The target is the large ribosomal RNA subunit accumulation protein YceD from Piscirickettsiaceae, or possibly one domain of it.

Target sequence: MSKRLPDLIEPSQAARNGQQYRLAIAQSRFPRLMEMLQDDGAREVDVALDFFEEPETGYPAFTLTLKTPLSLQCQRTLEAYDEPVDETYTAVVVNDEAEAKLVPEQYDTWLLEAPKLNPWQMIEDELLLAIPQVPRKPGEPLVWLDGDAAAEAEENPFAALKDLMKKH

Starting nanobody, numbered sequentially along the chain: EVQLVESGGGVVQPGGSLRLSCAASGSIYSVLAKAWYRQAPGKQRELVALIRGTGRINSADSVKGRFTISRVNAKDTVYLQMNSLRPEDTALYYCYMLDFVRGALIEYWGQGTLVTVSS

Here is the predicted structure of the unmutated complex.
Amino acid sequence: MSKRLPDLIEPSQAARNGQQYRLAIAQSRFPRLMEMLQDDGAREVDVALDFFEEPETGYPAFTLTLKTPLSLQCQRTLEAYDEPVDETYTAVVVNDEAEAKLVPEQYDTWLLEAPKLNPWQMIEDELLLAIPQVPRKPGEPLVWLDGDAAAEAEENPFAALKDLMKKH
Amino acid sequence: EVQLVESGGGVVQPGGSLRLSCAASGSIYSVLAKAWYRQAPGKQRELVALIRGTGRINSADSVKGRFTISRVNAKDTVYLQMNSLRPEDTALYYCYMLDFVRGALIEYWGQGTLVTVSS
């Protein structure tokens, strides 16, 4: 297992070598993520990244697991709270649509548009995408605060979410 | 302000193909994701396919192998190639882009393009 996350990974070589990464990376190492956090980012992202050759296609593949608590601002209370991230996925690396069509349906695909994969950007983008559109503390009810919110939801599907974030 | 404009919807017989296109007008900064969603009558809007800025693609199980999301890196565009269309693919298809701007995640939605698959 590697002790450091490289800046770039060549997926074919990493897959042939069965390369594995097990790291705890300070959240502060991710500058765009830091713009969203309510704390100093001293807590860590637990990263497991395993490269392998997909048995059916022979294409490079990887499994990524990310675990970390994100200190976010609750949109209703304006208080900081922890949003847990616990994400795992497996993707097959492909160079174009023709290769993507050969990938078994249970996998995601990763369209490789440069010779190498940037794991730092990959991890940061996944963390940013795990942030809820409207962050809310666990245990808050998702109930309408007035009778007209359901009608607005039918016409504007995001208007009802804003009303649900109001707390009385 | 950014507006997303979809095109390519229409009426097609089962087994047919359509290609949807979406273009952004205005300034987009750091695109985290581009996607297609769809909403059939009486159903909730659902993700069809998403491509991340880094290149990772997800597709709904119901469309895997038939639909392909793609983009052109030099343009603020996203495409959906839809093959082997079925009546249950009939829906309003929405373009979606997620932008990251100075510590904020901003969603952009198109108005939708109608796809009708009828025998």

All structures and binding outcomes below come from computation, and none has been measured.

## Variant A104S

The mutation A104S falls in CDR3 of the binder, where Ala104 only grazes the target's Met36. It is predicted to be harmless but no improvement, so the starting design remains the baseline.

Ser104 makes the same marginal contact. Elsewhere, binder Gln44 reaches target Glu154 and binder Glu107 reaches target Phe158, without evident benefit. Position 104 probably lies too far toward the edge of the interface for an added hydroxyl to matter.

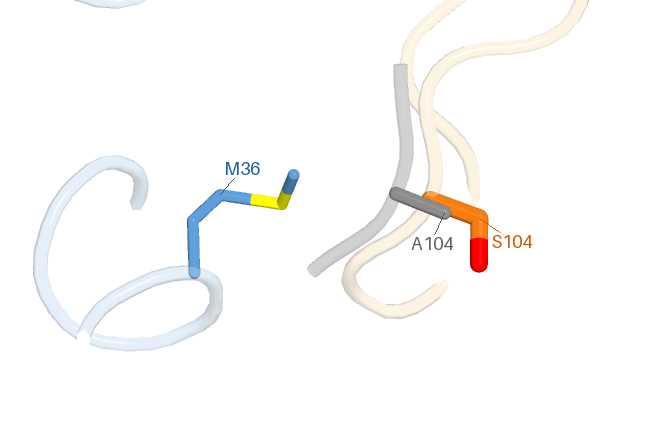
Close-up of A104S beside target Met36, with the old side chain in gray, the new one in orange and the target in blue. Only one of the repeated predictions is pictured each time, with dashes for its possible hydrogen bonds; the text goes by what most predictions agree on, which may be fewer bonds.

## Variant R56Y/G103K

R56Y/G103K alters two binder loops. In CDR2, Arg56 lies against the target's Tyr89 and Trp110 and forms salt bridges with its Asp108 and Glu126. In CDR3, Gly103 makes a backbone hydrogen bond to target Glu35. The pair comes out behind in the prediction and is dropped.

Tyr56 retains the aromatic contacts, adds target Ala91 and hydrogen-bonds to Asp108, but both salt bridges are gone. Lys103 keeps the backbone bond and rests against Glu35. Removing a positive charge from between two carboxylates is a plausible cost, although the effects of the two mutations cannot be separated.

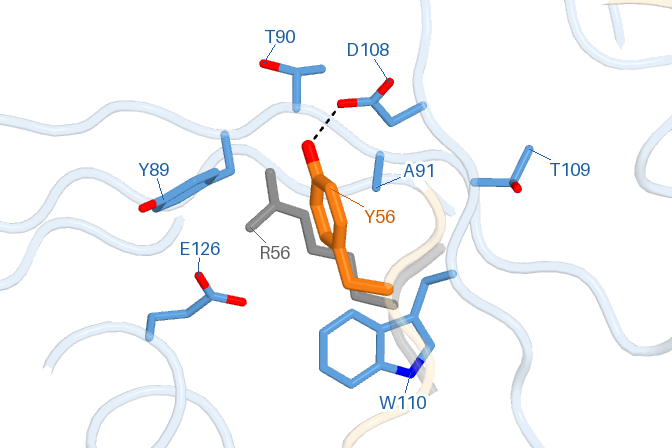
Close-up of R56Y with target Tyr89, Asp108, Trp110 and Glu126.

## Variant N58F

N58F replaces the binder's Asn58, a CDR2 residue that hydrogen-bonds to target Asp108. This variant is far inferior by the score, and the baseline is unchanged.

The model cannot place the binder with confidence, so its new contacts are unknown. A phenyl ring cannot donate the hydrogen bond that the amide supplies, and it may also be too bulky for the space beside Asp108.

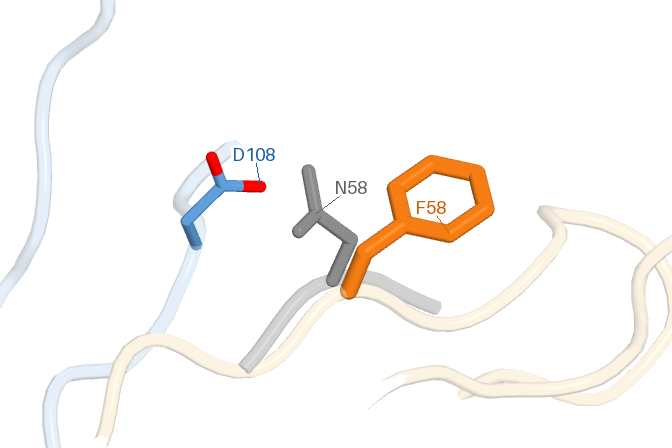
Close-up of N58F with target Asp108.

## Variant R52P/T54I

Both mutations in R52P/T54I lie in CDR2. The binder's Arg52 forms a salt bridge with target Glu126 and leans on Leu129, while its Thr54 contacts target Trp110, Gln121 and Asp125. Together the mutations are predicted to be harmful, and neither is kept.

Pro52 has no consistent contact with the target. Ile54 preserves the threonine's contacts and adds target Met122. The loss may reflect proline's short reach, its constraint on the loop, or a nonpolar isoleucine beside Asp125; this variant does not distinguish among them.

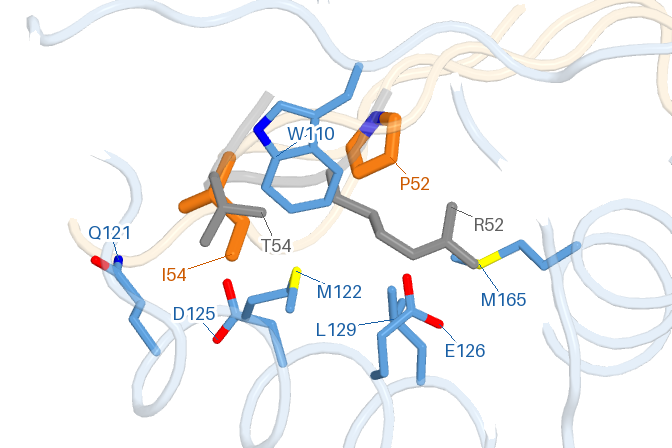
Close-up of R52P/T54I with target Trp110, Gln121, Met122, Asp125, Glu126 and Leu129.

## Variant G103P

G103P changes the CDR3 glycine whose backbone hydrogen-bonds to the target's Glu35. The variant comes out far behind in the prediction and is discarded.

No reliable binding mode emerges. Proline lacks a backbone NH and sharply restricts the conformation of the chain, so it probably prevents the loop from presenting its backbone to Glu35.

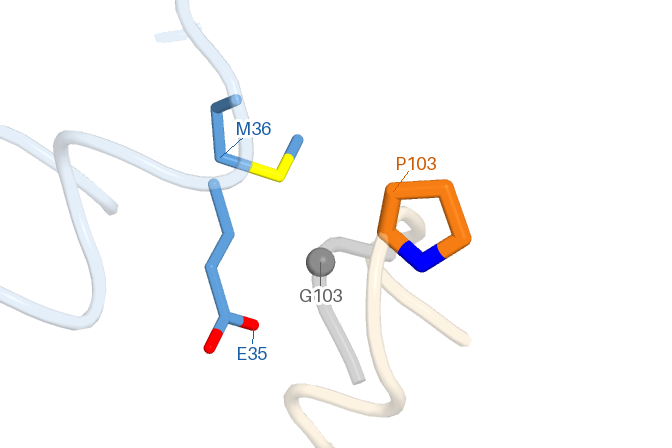
Close-up of G103P with target Glu35 and Met36.

## Variant A104D

A104D places a negative charge in CDR3, where the binder's alanine just brushes target Met36. By the score, the variant is level with the baseline, which stays in place.

Asp104 likewise makes little contact with Met36. Since both serine and aspartate are tolerated, this side chain probably faces mostly solvent.

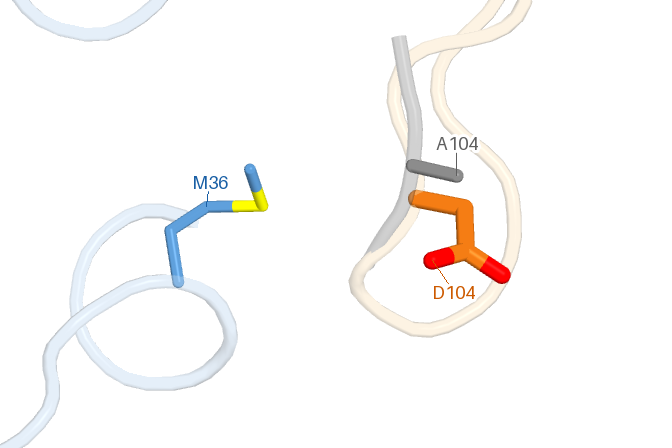
Close-up of A104D with target Met36.

## Variant I57A

I57A shortens the binder's Ile57, a CDR2 residue that engages the target through a backbone-to-backbone hydrogen bond with Thr109. The mutation is predicted to be helpful, and this variant becomes the baseline.

Ala57 retains the bond, and the binder shifts on the target. Framework Arg19 gains a salt bridge with target Glu97, framework Ser70 also contacts Glu97, and binder Asn58 settles against target Asp108. A hydrogen bond from binder Asn73 to target Glu113 is lost. Because pairing with the target strand uses only the main chain, a smaller side chain may let the binder seat more favorably at little cost.

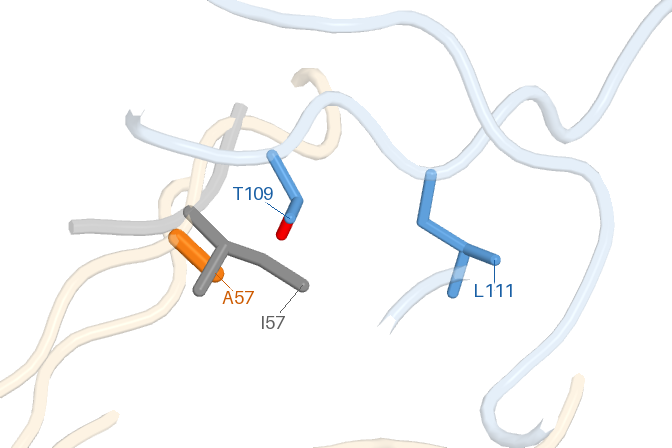
Close-up of I57A with target Thr109 and Leu111.

## Variant F100K

F100K replaces an aromatic CDR3 residue with a charged one. The binder's Phe100 nestles among the target's helical residues Arg32, Glu35, Met36 and Leu128. The prediction puts this variant far behind, and the baseline keeps its phenylalanine.

The modelled complex no longer has a dependable arrangement. The ring probably anchors CDR3 by covering Met36, Leu128 and the aliphatic parts of the charged side chains. Lysine offers less nonpolar surface and would bring a positive charge near Arg32.

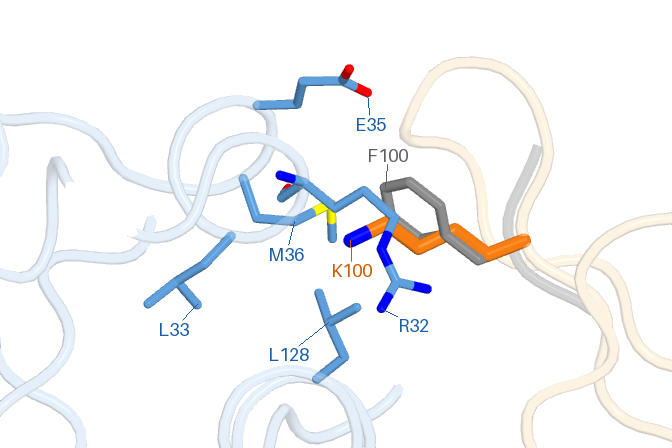
Close-up of F100K, laid onto the earlier design's pose, with target Arg32, Glu35, Met36 and Leu128.

## Variant N58D/E107Q

N58D/E107Q adds a negative charge to CDR2 and removes one from CDR3. In the baseline, binder Asn58 hydrogen-bonds to the target's Asp108 and to the backbone of its Leu164, while binder Glu107 contacts target Gln133. The combination is inferior by the score and is not carried forward.

Asp58 makes neither hydrogen bond and sits close to the like charge of Asp108. Gln107 keeps Gln133 and adds target Pro157, and the binder shifts position. Repulsion between the two aspartates is a likely explanation, though the accompanying mutation may contribute.

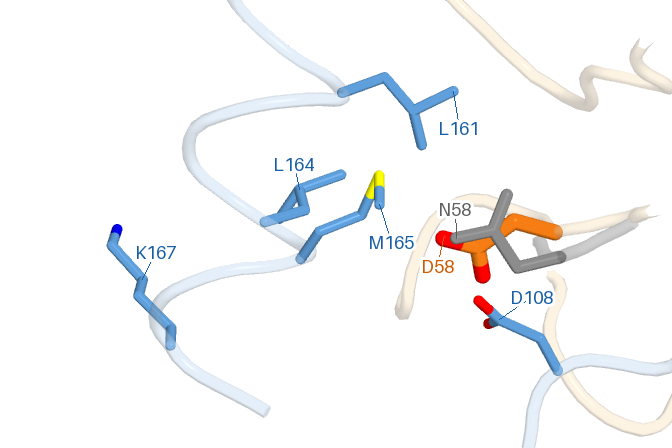
Close-up of N58D with target Asp108, Leu161 and Leu164.

## Variant R52M

R52M removes the charge from the binder's Arg52 in CDR2, which pairs with target Glu126 and lies against Leu129 and Met165. This variant comes out ahead in the prediction and is adopted as the baseline, retaining I57A.

Met52 gives up the salt bridge but keeps Leu129 and Met165 and adds target Asp125. The binder's Leu50 and Arg56 also gain contacts with Met165, including a hydrogen bond from Arg56 to its backbone. A long, flexible, nonpolar side chain seems to suit this partly hydrophobic site better than arginine does. Unlike the proline tried earlier, methionine still reaches the target.

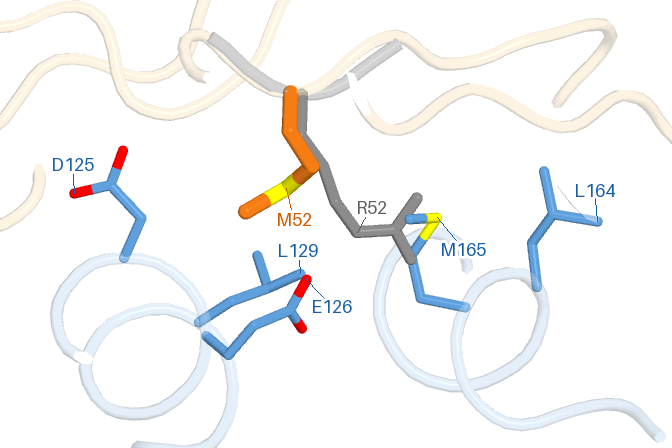
Close-up of R52M with target Asp125, Glu126, Leu129 and Met165.

## Variant I28L/L50I

I28L/L50I changes the branching of two binder side chains. Ile28 in CDR1 has no persistent target contact, whereas Leu50 in CDR2 touches target Leu161 and Met165. The variant is superior by the score, so both mutations enter the baseline.

Leu28 also stays clear of the target. Ile50 keeps both contacts and adds target Leu164, while framework Arg71 exchanges its salt bridge with target Glu113 for a hydrogen bond to the backbone of target Leu111. A better fit against the target's C-terminal helix could explain the gain, but an indirect effect of Leu28 cannot be excluded.

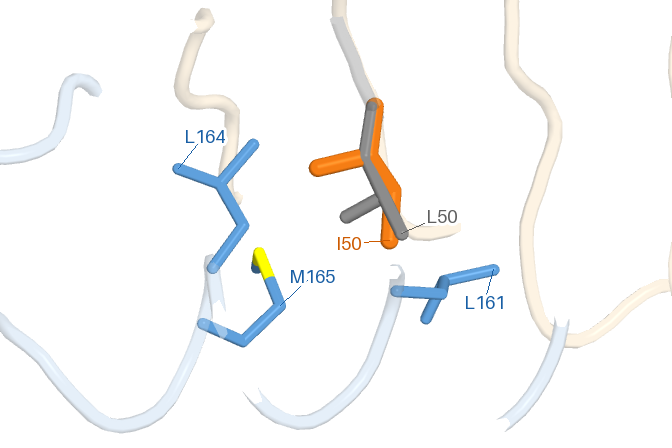
Close-up of L50I with target Leu161, Leu164 and Met165.

## Variant G55A

G55A adds a methyl group to the binder's Gly55, which forms a main-chain hydrogen bond from CDR2 to the backbone of target Leu111. The addition is predicted to be harmful, and glycine is retained.

Ala55 preserves the bond and touches target Trp110 and Leu111. However, binder Met52 and Thr54 both lose target Asp125, and binder Ile50 loses target Met165. The loop may need glycine's small size or backbone freedom to hold its neighbors against the target.

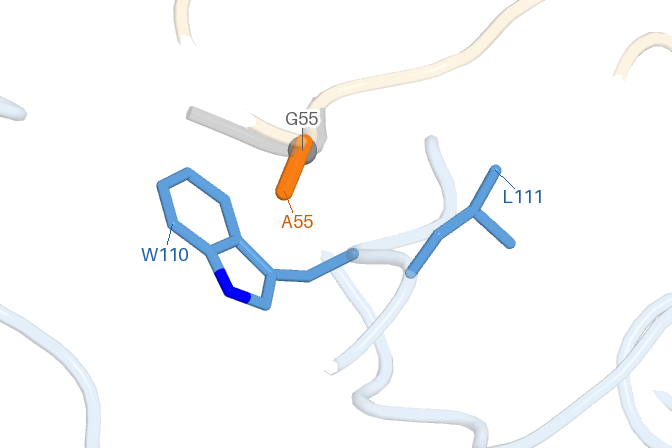
Close-up of G55A with target Trp110 and Leu111.

## Variant N58P

N58P returns to the binder's Asn58, which now hydrogen-bonds to target Asp108 and packs against Asp108, Leu164 and His168. By the score, the variant is greatly inferior, leaving the baseline as it is.

Pro58 contacts only Leu164. Binder Ile50 also loses target Met165, and binder Met52 loses target Asp125. Besides removing the hydrogen bond, proline may distort the backbone immediately after Ala57, the binder residue paired with the target strand.

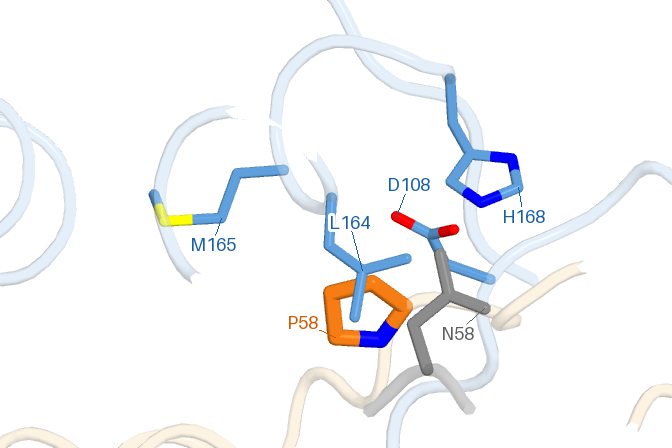
Close-up of N58P with target Asp108, Leu164 and His168.

## Variant N58W

N58W puts a large indole in place of the same binder amide, which touches target Leu164 and His168 and bonds to Asp108. It is predicted to be very harmful and is set aside.

Trp58 lies against Asp108 without hydrogen-bonding to it and loses the other two partners. Binder Met52 loses target Met165, and binder Arg56 no longer bonds to that residue's backbone. As with phenylalanine, a large ring seems poorly suited to this polar site.

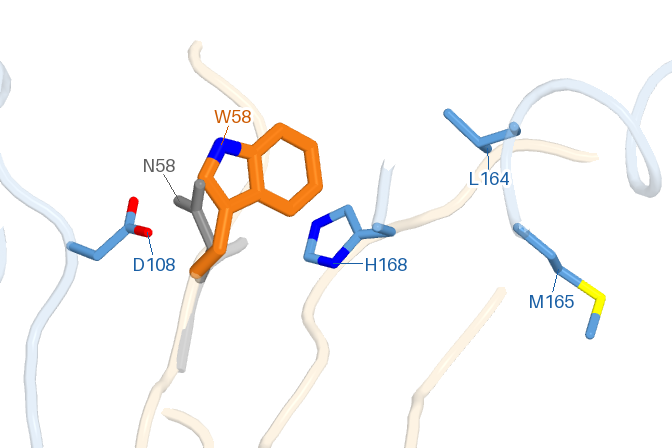
Close-up of N58W with target Asp108, Leu164, Met165 and His168.

## Variant I50L/M52R

I50L/M52R restores two starting residues in CDR2. The baseline's Ile50 contacts target Leu161, Leu164 and Met165, and its Met52 contacts target Asp125, Leu129 and Met165. The double reversion comes out behind in the prediction, so Ile50 and Met52 stay.

Arg52 recovers the salt bridge with target Glu126 and still touches Leu129, but Leu50 has no stable target contact. Binder Arg56 also lets go of target Met165. The restored ion pair apparently does not compensate for lost packing against the C-terminal helix. This agrees with the earlier result for R52M, though it does not isolate position 50.

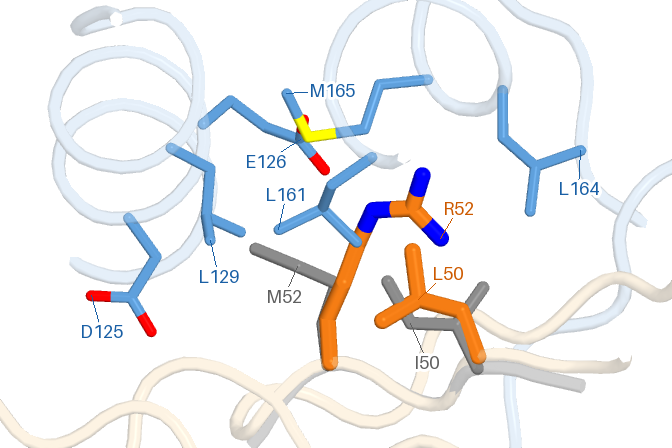
Close-up of I50L/M52R with target Asp125, Glu126, Leu129, Leu161, Leu164 and Met165.

## Variant N58L

N58L introduces a nonpolar residue of roughly asparagine's shape, where binder Asn58 bonds to target Asp108 and touches Leu164 and His168. The variant is inferior by the score and is not retained.

Leu58 packs against Asp108 and Leu164 but cannot make the hydrogen bond. The penalty is smaller than for phenylalanine, tryptophan or proline. This suggests that a similar shape recovers part of the fit, while the amide's bond to Asp108 still matters.

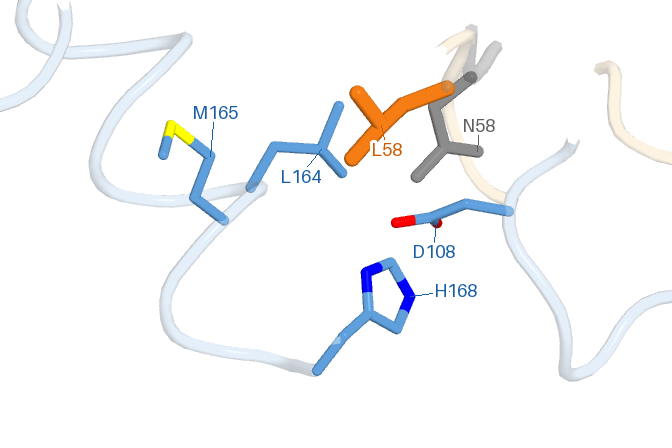
Close-up of N58L with target Asp108, Leu164 and His168.

## Variant E107L

E107L replaces the binder's Glu107 in CDR3, which makes only glancing contact with target Gln133, Asn156, Pro157 and Phe158. The prediction places this variant ahead, and it becomes the baseline.

Leu107 has no sustained target contact. Nearby, binder Leu105 regains packing on target Met36 and Ile131. Binder Met52 gains target Glu126, although it and binder Ile50 lose target Met165. The mutated residue's own contacts do not explain the gain. Removing a negative charge near an acidic target may help, or CDR3 may settle differently.

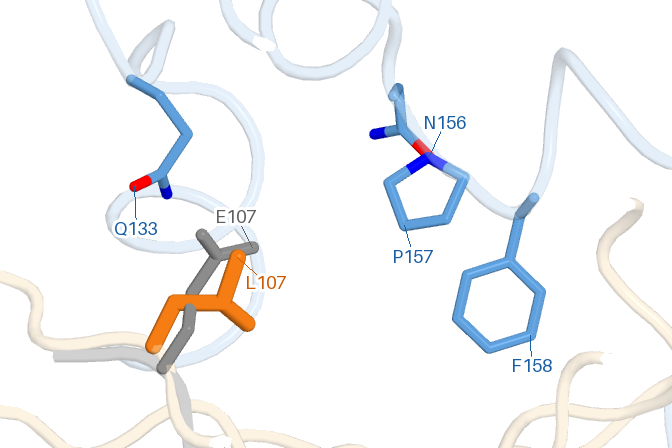
Close-up of E107L with target Gln133, Asn156, Pro157 and Phe158.

## Variant G103N

G103N gives a polar side chain to the binder's Gly103, whose backbone bonds to target Glu35. The mutation is predicted to be harmless, with no clear advantage, and the baseline keeps glycine.

Asn103 maintains the backbone bond and rests against Glu35. The position therefore has room for a side chain, and the earlier penalty for proline more likely arises from its effect on the main chain.

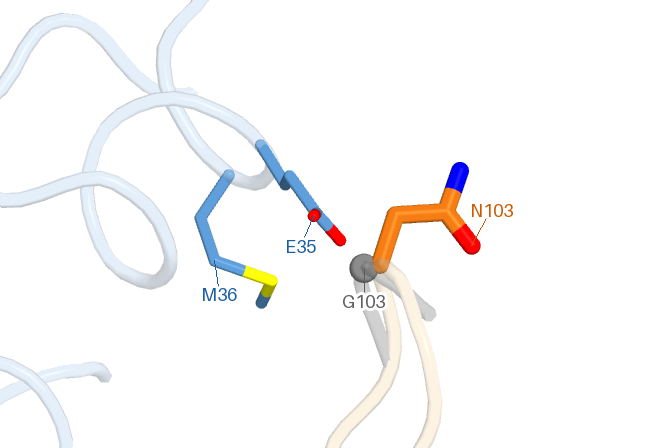
Close-up of G103N with target Glu35 and Met36.

## Final design and target preferences

The best design overall carries I28L/L50I/R52M/I57A/E107L. It is far superior to the starting nanobody by the score, and its interface is predicted with confidence.

Final sequence: EVQLVESGGGVVQPGGSLRLSCAASGSLYSVLAKAWYRQAPGKQRELVAIIMGTGRANSADSVKGRFTISRVNAKDTVYLQMNSLRPEDTALYYCYMLDFVRGALILYWGQGTLVTVSS

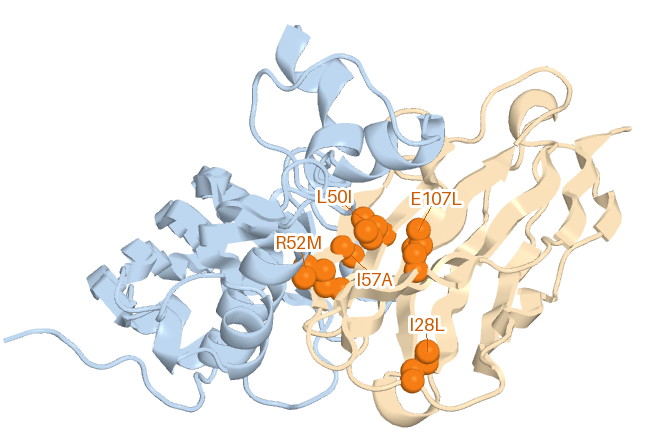
The whole final complex, with the target in pale blue, the binder in pale orange and the side chains that differ from the start as orange spheres.

The predictions favor a CDR2 that pairs with the target's strand, with binder Gly55 bonded to target Leu111 and binder Ala57 to target Thr109. Both positions do better with the smaller residue tested. Binder Asn58 is preferred over every replacement tried, probably because it is a compact, neutral hydrogen-bond donor to target Asp108. Binder Arg56 bridges target Asp108 and Glu126, and binder Thr54 lies on target Trp110, although neither is tested alone.

Beside these polar contacts, the models favor nonpolar packing. Binder Met52 covers target Asp125, Glu126, Leu129 and Phe158. Binder Ile50, whose benefit is not separated from that of Leu28, finishes against target Pro157 and Phe158. Contacts with this C-terminal region vary between models, so their details are less certain.

In CDR3, the predictions favor the aromatic Phe100 against target Arg32, Glu35, Met36 and Leu128, and a backbone at position 103 that can bond to Glu35. Binder Leu105 adds nonpolar contact with target Met36 and Ile131. Position 104 tolerates small polar or acidic residues, and position 107 prefers leucine to glutamate.

The predictions disfavor proline at binder positions 58 and 103, lysine at 100, alanine at 55, and aromatic or aliphatic replacements at 58. An acidic residue facing target Asp108 is probably also best avoided.